# Editing an antibody Fv against small ubiquitin-related modifier 1

The target is small ubiquitin-related modifier 1 from Tremellomycetes: MSDAGSPSNAAETKPKADDNTLNIKIRATDGSEVFFKIKKTTKLNKLKNAYADRVGQDPGAIRLLFDGQRILDNATADDLDMEDGDVVDVLLEPQEAIVTRWQIVSSAVLLAS

The starting binder is an antibody Fv with heavy (HC) and light (LC) variable domains: VH: EVQLVESGGGLVQPGGSLRLSCAASGFTLSSYHISWVRQAPGKGLEWVSVIGRRGSTNYADSVKGRFTISRHNSKNTLYLQMNSLRAEDTAVYYCARPGRKDQVWGQGTTVTVSS VL: DIVMTQSPSFLSASVGDRVTITCRASQGVERIFFAWYQQKPGKAPKLLIYAASNLASGVPSRFSGSGSGTEFTLTISSLQPEDFATYYCQQRNFNFIRTFGQGTKLEIK

The two are predicted to dock like this:
Amino acid sequence: MSDAGSPSNAAETKPKADDNTLNIKIRATDGSEVFFKIKKTTKLNKLKNAYADRVGQDPGAIRLLFDGQRILDNATADDLDMEDGDVVDVLLEPQEAIVTRWQIVSSAVLLAS
Amino acid sequence: EVQLVESGGGLVQPGGSLRLSCAASGFTLSSYHISWVRQAPGKGLEWVSVIGRRGSTNYADSVKGRFTISRHNSKNTLYLQMNSLRAEDTAVYYCARPGRKDQVWGQGTTVTVSS
Amino acid sequence: DIVMTQSPSFLSASVGDRVTITCRASQGVERIFFAWYQQKPGKAPKLLIYAASNLASGVPSRFSGSGSGTEFTLTISSLQPEDFATYYCQQRNFNFIRTFGQGTKLEIK
Repeated sequence: MSDAGSPSNAAETKPKADDNTLNIKIRATDGSEVFFKIKKTTKLNKLKNAYADRVGQDPGAIRLLFDGQRILDNATADDLDMEDGDVVDVLLEPQEAIVTRWQIVSSAVLLAS
Repeated sequence: EVQLVESGGGLVQPGGSLRLSCAASGFTLSSYHISWVRQAPGKGLEWVSVIGRRGSTNYADSVKGRFTISRHNSKNTLYLQMNSLRAEDTAVYYCARPGRKDQVWGQGTTVTVSS
Repeated sequence: DIVMTQSPSFLSASVGDRVTITCRASQGVERIFFAWYQQKPGKAPKLLIYAASNLASGVPSRFSGSGSGTEFTLTISSLQPEDFATYYCQQRNFNFIRTFGQGTKLEIK
């Protein structure tokens, strides 16, 4: 009679990939949402770049916020203790430094409307 | 149901050794950073040690060189090996998954170091 | 090493009072790694505030947290009988090393 318990230890043979991944929701100010599955070790700059690419935005034109705080590009989800289903907000970067004098006038009128 | 249960506490002489266990259910220990936190009678909370998802470890200076945190993945169990015990190690020892907002704490196990 | 010092260490107050507990860190800490805990006798600590100012699930809105850098506060706007407990501030670093303050014991008159 063989020792029948050995093939039943599947949990010992390989770490589950899902244990190292998170489902993250990125939420824009217009209420749109994009879902990503990322590794906990992924740099969040990579998430920013992937989001920007999917929605057709320049990565330098957006910022990501987590718990109301700007995410440092070199931080990982693991560094921030992100949990499955967590929400990351996306906002546009301010564009004040490149506005010319007559563009400033035009921009002020547009922002007031 | 997500749960951590500590065991292995007891009375031990100074200089002795003791191994604490922490059994997890409802989640996989190796997917999280897991810590030991202790509390001496009538005193505050003291972080003791952490084991990371990939097995990296860190220790409080007060226990470094004497305590060893480890994990047995197939048993889903965390251990704290405590050597060269001192009276100041007398405490309730908590096993915790102290995530940013989703946390699990055990009820603690008591270690008493006394002659 | 970071030292976290709470003030006061002991506080006695009446139901309905506004209570403020201060935590000072010996060096700057990240708000996202800063937390407050409540602990009642014979119980494990309970997370109260995370990321300096966010209420944990199920925590009443009379609790609030604020601060940054080296100084953080926990405020209870209208003290209730169930709020008698010991309160701890806690920070961590990027290596998941944690430091608790020494605690503030709040007793209800």

Numbering is sequential along each chain. Binder residues carry HC or LC, and all others belong to the target. Every structure and binding outcome here is computed, with no experimental measurement behind it.

The site is largely acidic. At the start, HC His33 and HC Arg53 meet helical Asp78, while LC Ile32, LC Phe33 and LC Phe94 cover neighbouring Asp79 and Leu80. In the target's loops, HC Arg100 pairs with Asp67 and Asp86, HC Lys101 with Asp86, and LC Arg92 with Asp81. Each mutant is compared with the parent sequence, the best design up to that point.

## 1. HC Arg53→Asn + LC Ile32→Tyr + LC Phe94→Lys

This mutant is predicted to bind about as tightly as the parent sequence, which stays. In a shifted pose, HC Asn53 trades a salt bridge to Asp78 for a hydrogen bond and avoids the like charge of Lys40. LC Tyr32 reaches beyond Leu80 to Phe66, Gln69 and Leu72, adding backbone hydrogen bonds. LC Lys94 loses the packing on Asp79. Gains and losses may cancel.

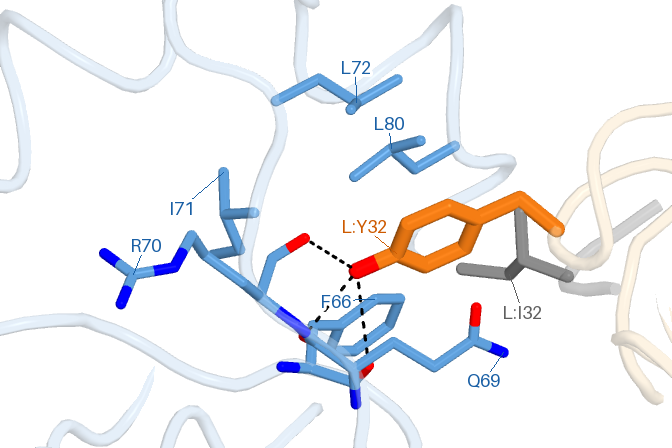
LC Ile32→Tyr near Phe66, Gln69, Leu72 and Leu80, with the old side chain gray, the new one orange and target residues blue. The close-ups each come from a single predicted structure, whose polar contacts are dashed; some don't hold up in repeat predictions, and the text doesn't count them.

## 2. HC Asp102→Leu + LC Arg92→Lys

Predicted binding is weaker, and the pair is dropped. HC Asp102 sits near the like charge of Glu83, so removing it looks harmless. In CDR-L3, however, LC Arg92 bonds to both Asp81 and the Asp79 backbone, which lysine's single amino group may struggle to do. With no reliable pose, that remains an inference.

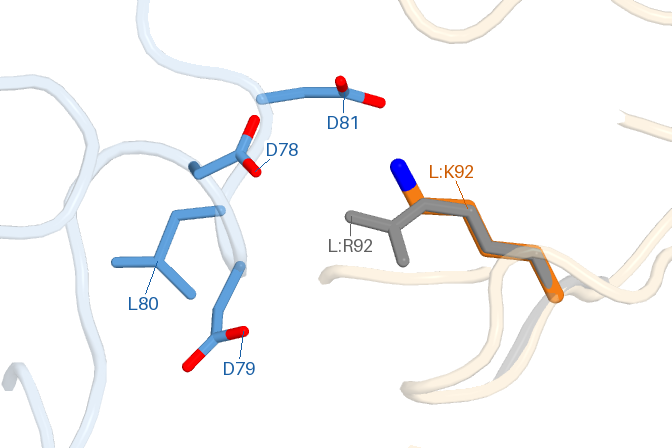
LC Arg92→Lys near Asp79 and Asp81, overlaid on the parent pose.

## 3. HC Ser31→Arg + LC Phe33→Asn

The mutant is predicted to bind much more weakly and is set aside. Its placement is uncertain. HC Ser31 only grazes Asp19 and Lys40, whereas LC Phe33 lies against Asp79 and Leu80. Small, polar asparagine would cover that leucine poorly, though arginine near Lys40 could also contribute.

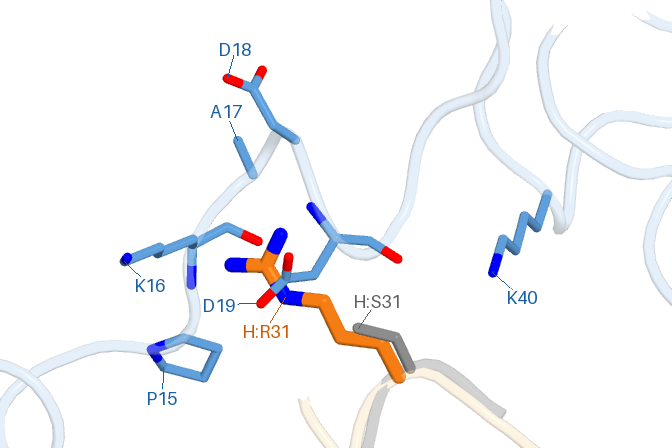
HC Ser31→Arg near Asp19 and Lys40, overlaid on the parent pose.

## 4. HC Ser31→Leu

Predicted binding is essentially unchanged, so the parent sequence stands. Leucine turns a glancing contact into packing on Asp19, and some packing appears elsewhere. This CDR-H1 position evidently has room, but a hydrocarbon probably gains little against a carboxylate.

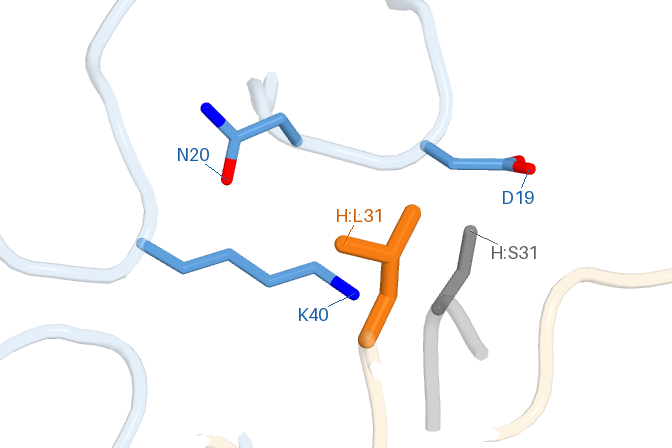
HC Ser31→Leu beside Asp19, Asn20 and Lys40.

## 5. LC Arg98→Asn

This single edit is predicted to weaken binding greatly and is not kept. LC Arg98 makes only marginal contact with Asp81, so the contacts do not explain the loss, and the mutant has no dependable pose. The arginine may attract the acidic surface from a distance or support CDR-L3.

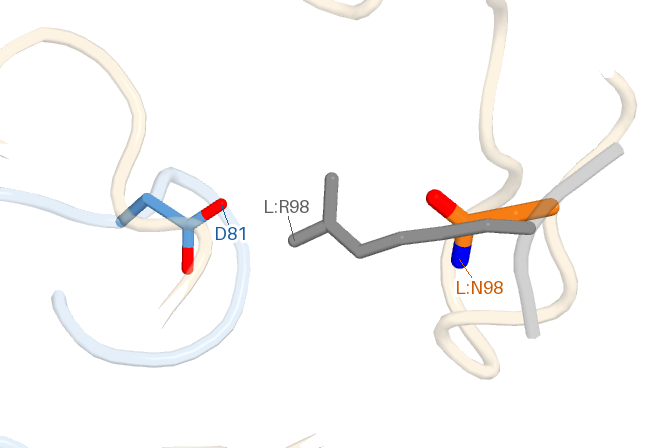
LC Arg98→Asn near Asp81.

## 6. LC Ile32→Thr + LC Arg92→Gly

Much weaker binding is predicted, leaving the parent sequence in place. No clear pose emerges. Threonine offers Leu80 less hydrophobic surface, while glycine removes the side chain that holds Asp81 and the Asp79 backbone. The second change looks costlier, but the two are not separated here.

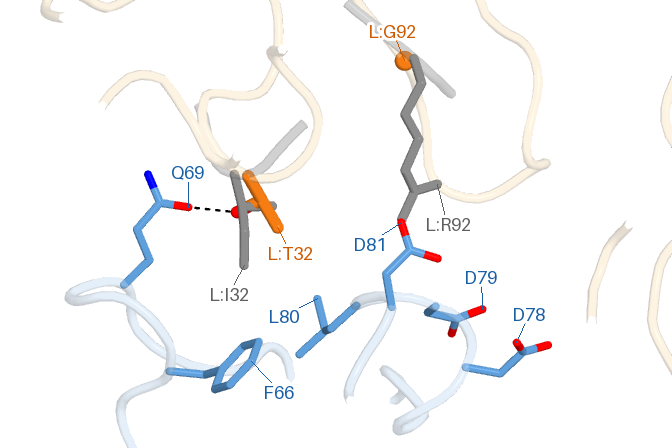
LC Ile32→Thr + LC Arg92→Gly near Phe66, Gln69 and the stretch from Asp78 to Asp81.

## 7. HC Lys101→Leu + LC Ile32→His + LC Asn54→Ser

The trio is predicted to bind far more weakly and is discarded. Leucine cannot form the salt bridge from HC Lys101 to Asp86, histidine brings a polar ring toward Leu80, and serine alters a slight contact with Asp67. The lost charge is a plausible cause, although no trustworthy pose is available to check.

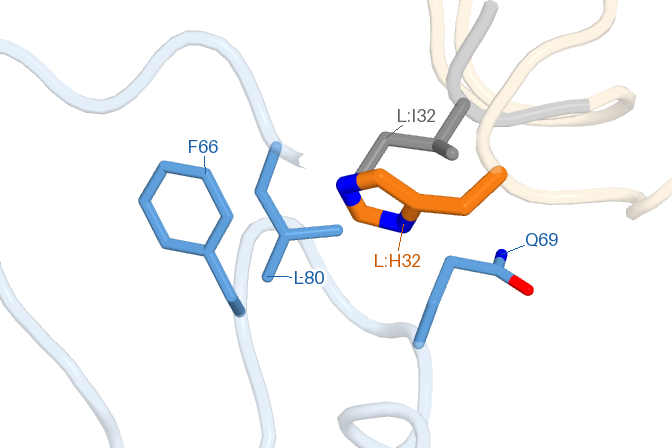
LC Ile32→His near Phe66, Gln69 and Leu80.

## 8. LC Phe96→Arg

The mutant is predicted to bind more tightly and becomes the parent sequence. The CDR-L3 phenylalanine merely packs on Asp81. Arginine forms a salt bridge with it and hydrogen-bonds to the Asp78 backbone. Because the edit stands alone, the gain belongs to it, probably through giving the carboxylate a charged partner.

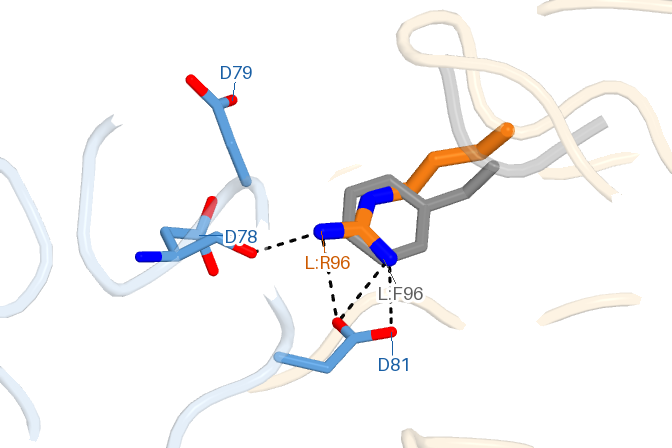
LC Phe96→Arg beside Asp78, Asp79 and Asp81.

## 9. HC Thr28→Ile

Binding is predicted to stay about level, and the edit is not carried forward. Threonine just brushes Asp19, and isoleucine makes no lasting contact. Some CDR-H3 packing shifts, but this position seems too peripheral to matter much.

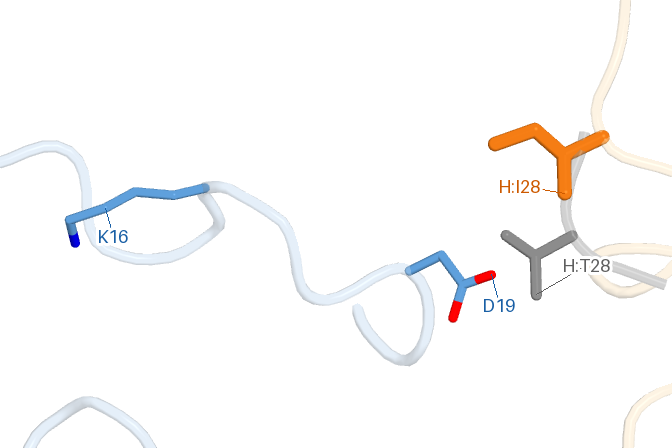
HC Thr28→Ile near Lys16 and Asp19.

## 10. HC Lys101→Leu + LC Phe33→His + LC Arg98→His

Predicted binding falls steeply, so the parent sequence is retained. The pose is unresolved. The edits remove the lysine that pairs with Asp86, put a more polar ring against Leu80, and replace the arginine that proved sensitive in mutant 5. Histidine is mostly neutral at physiological pH, so it probably cannot supply that charge.

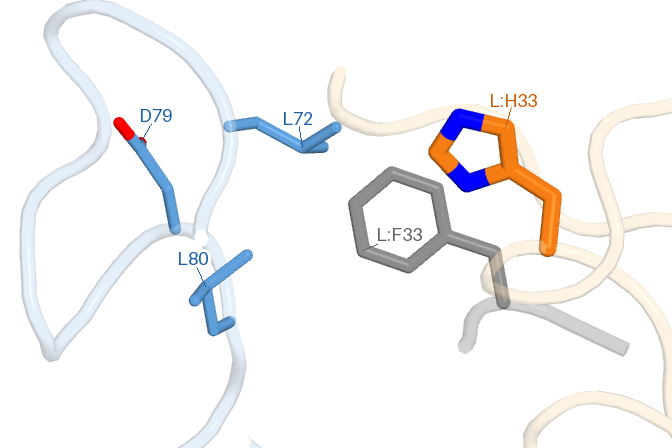
LC Phe33→His near Leu72, Asp79 and Leu80, overlaid on the parent pose.

## 11. HC Thr28→Tyr + LC Ile32→Thr + LC Arg92→Gln

This combination is predicted to bind much more weakly and is dropped. It cannot be placed with confidence. HC Thr28 is peripheral, but LC Ile32 now packs on Phe66 as well as Leu80. Glutamine can donate hydrogen bonds, yet lacks the charge that LC Arg92 offers Asp81. The result resembles mutant 6, which changes the same light-chain positions.

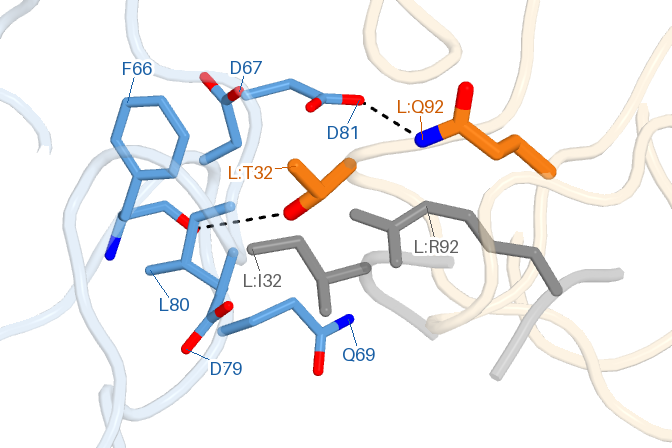
LC Ile32→Thr + LC Arg92→Gln near Phe66, Gln69, Asp79, Leu80 and Asp81.

## 12. HC Ser30→Asp + HC Gly99→Gln + LC Arg31→Asn

Tighter binding is predicted, and all three edits enter the parent sequence. In CDR-H3, glycine hardly reaches Asp81, whereas HC Gln99 packs on Glu83 and hydrogen-bonds to it. LC Asn31 keeps the packing on Gln69, and CDR-L2 gains hydrogen bonds to Gln69 and the Asp67 backbone. HC Asp30, previously a serine without steady contact, brings a like charge near Asp19. The new bonds may outweigh that repulsion, but no edit can be credited alone.

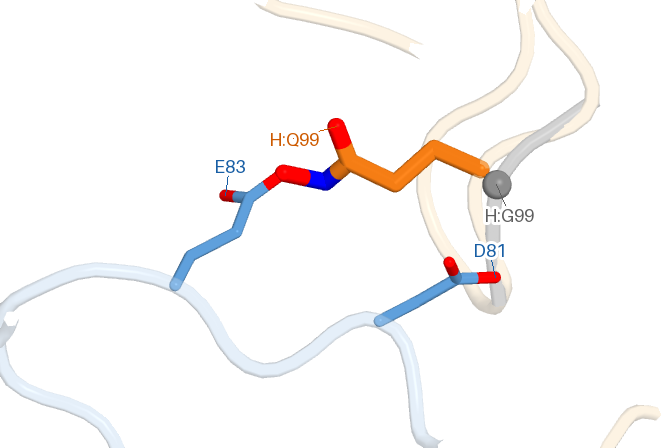
HC Gly99→Gln near Asp81 and Glu83, with the old binder overlaid on the new pose.

## 13. HC Tyr32→Arg

The edit is predicted to weaken binding and is left behind. Tyrosine lightly touches Glu83, and arginine only skims Asp81, forming no salt bridge. The pose shifts, costing HC His33 its hydrogen bond to Asp78 and CDR-L1 some packing. Positive charge alone seems insufficient, even on an acidic surface.

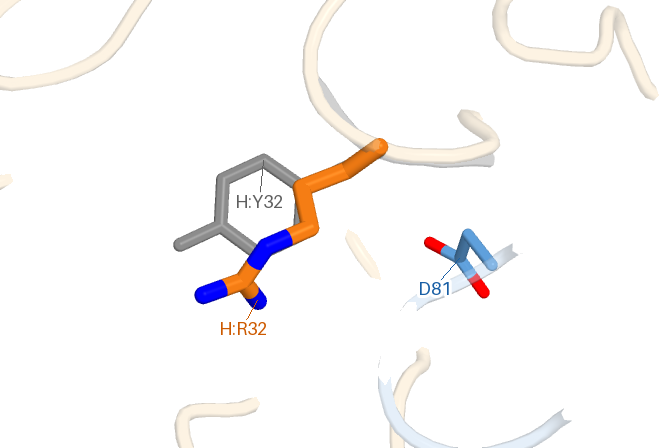
HC Tyr32→Arg near Asp81, with the old binder overlaid on the new pose.

## 14. HC Thr28→Phe + HC Asp30→Tyr + HC Arg100→Lys

Far weaker binding is predicted, and the parent sequence holds. Neither new aromatic makes steady contact. HC Arg100 bridges Asp67 and Asp86, packs on Phe66 and bonds to the Asp81 backbone. The lysine instead pairs with Asp79 in a different pose. This suggests that arginine's broad, flat guanidinium group helps position the binder.

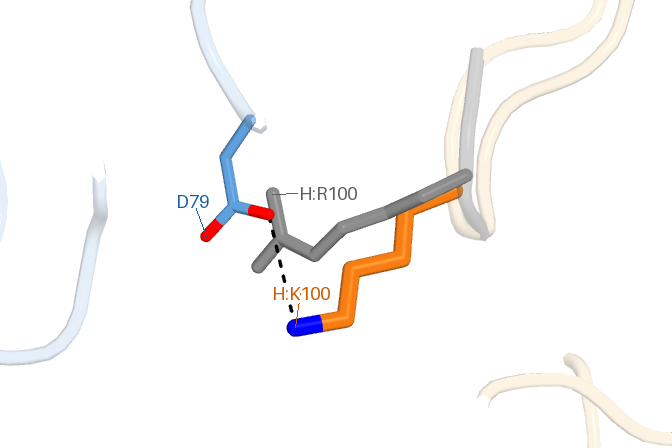
HC Arg100→Lys near Asp79, with the old binder overlaid on the new pose.

## 15. HC Ser31→Gln + HC Arg100→Tyr + LC Arg92→Pro

The mutant is predicted to bind much more weakly and is not adopted. It has no convincing pose. HC Ser31 has little contact to lose, but the arginines supply salt bridges to Asp67, Asp81 and Asp86. Neither tyrosine nor proline can replace those, and proline may also distort CDR-L3.

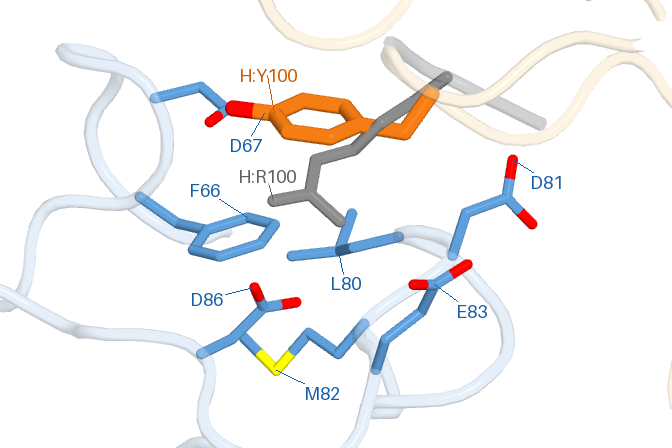
HC Arg100→Tyr near Phe66, Asp67, Asp81 and Asp86, overlaid on the parent pose.

## 16. HC Arg53→Tyr + LC Ile32→Ala

This pair is predicted to bind more tightly and is kept. In CDR-H2, tyrosine gives up the salt bridge to Asp78 but packs on both Asp78 and Lys40 without repelling the lysine. LC Ala32 sheds most of isoleucine's packing, only grazing Gln69 and Leu80. Meanwhile, LC Arg96 gains a salt bridge to Asp78, and the HC Ser31 backbone bonds to Lys40. The binder may settle more comfortably, though either edit could be responsible.

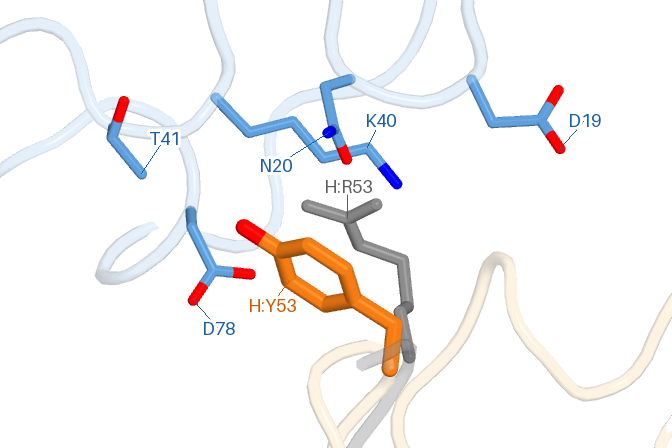
HC Arg53→Tyr near Asp19, Lys40 and Asp78.

## The final design

Mutant 16 is the best overall, predicted to bind far more tightly than the start, with a confidently modelled interface. It carries HC Ser30→Asp + HC Arg53→Tyr + HC Gly99→Gln + LC Arg31→Asn + LC Ile32→Ala + LC Phe96→Arg.

Its sequence is: VH: EVQLVESGGGLVQPGGSLRLSCAASGFTLDSYHISWVRQAPGKGLEWVSVIGYRGSTNYADSVKGRFTISRHNSKNTLYLQMNSLRAEDTAVYYCARPQRKDQVWGQGTTVTVSS VL: DIVMTQSPSFLSASVGDRVTITCRASQGVENAFFAWYQQKPGKAPKLLIYAASNLASGVPSRFSGSGSGTEFTLTISSLQPEDFATYYCQQRNFNRIRTFGQGTKLEIK

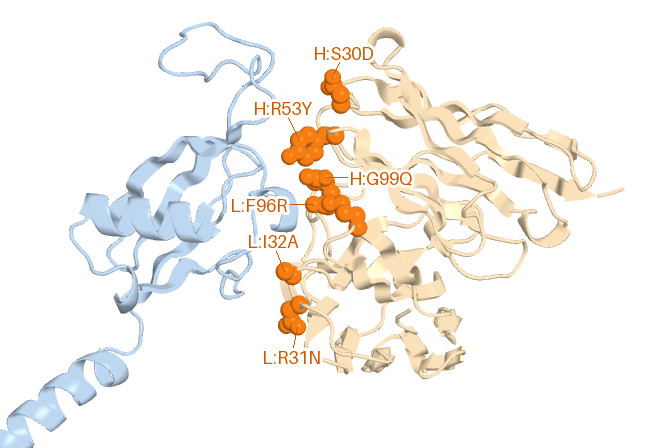
The final complex, with the target pale blue, the binder pale orange and side chains that differ from the start as orange spheres.

## What this target wants

The predictions favor positive side chains placed to meet specific carboxylates: HC Arg100 at Asp67 and Asp86, HC Lys101 at Asp86, LC Arg92 at Asp81, and LC Arg96 at Asp78 and Asp81. They also favor keeping LC Arg98 despite its slight contact. Of these positions, only LC 96 and LC 98 are tested by single edits.

Around that charged core, the models favor aromatic LC Phe33 over Leu80, HC His33 bonded to Asp78, and neutral HC Tyr53 against Lys40 and Asp78. HC Gln99 and LC Asn31 supply polar side chains that pack on Asp81 and Gln69 in the final model. LC 32 need not be large, since alanine appears in the best design.

The predictions argue against replacing the core arginines, even with lysine, putting polar residues at LC 33, or adding arginine at HC 32. Extra hydrophobic bulk at HC 28 or HC 31 brings no predicted gain.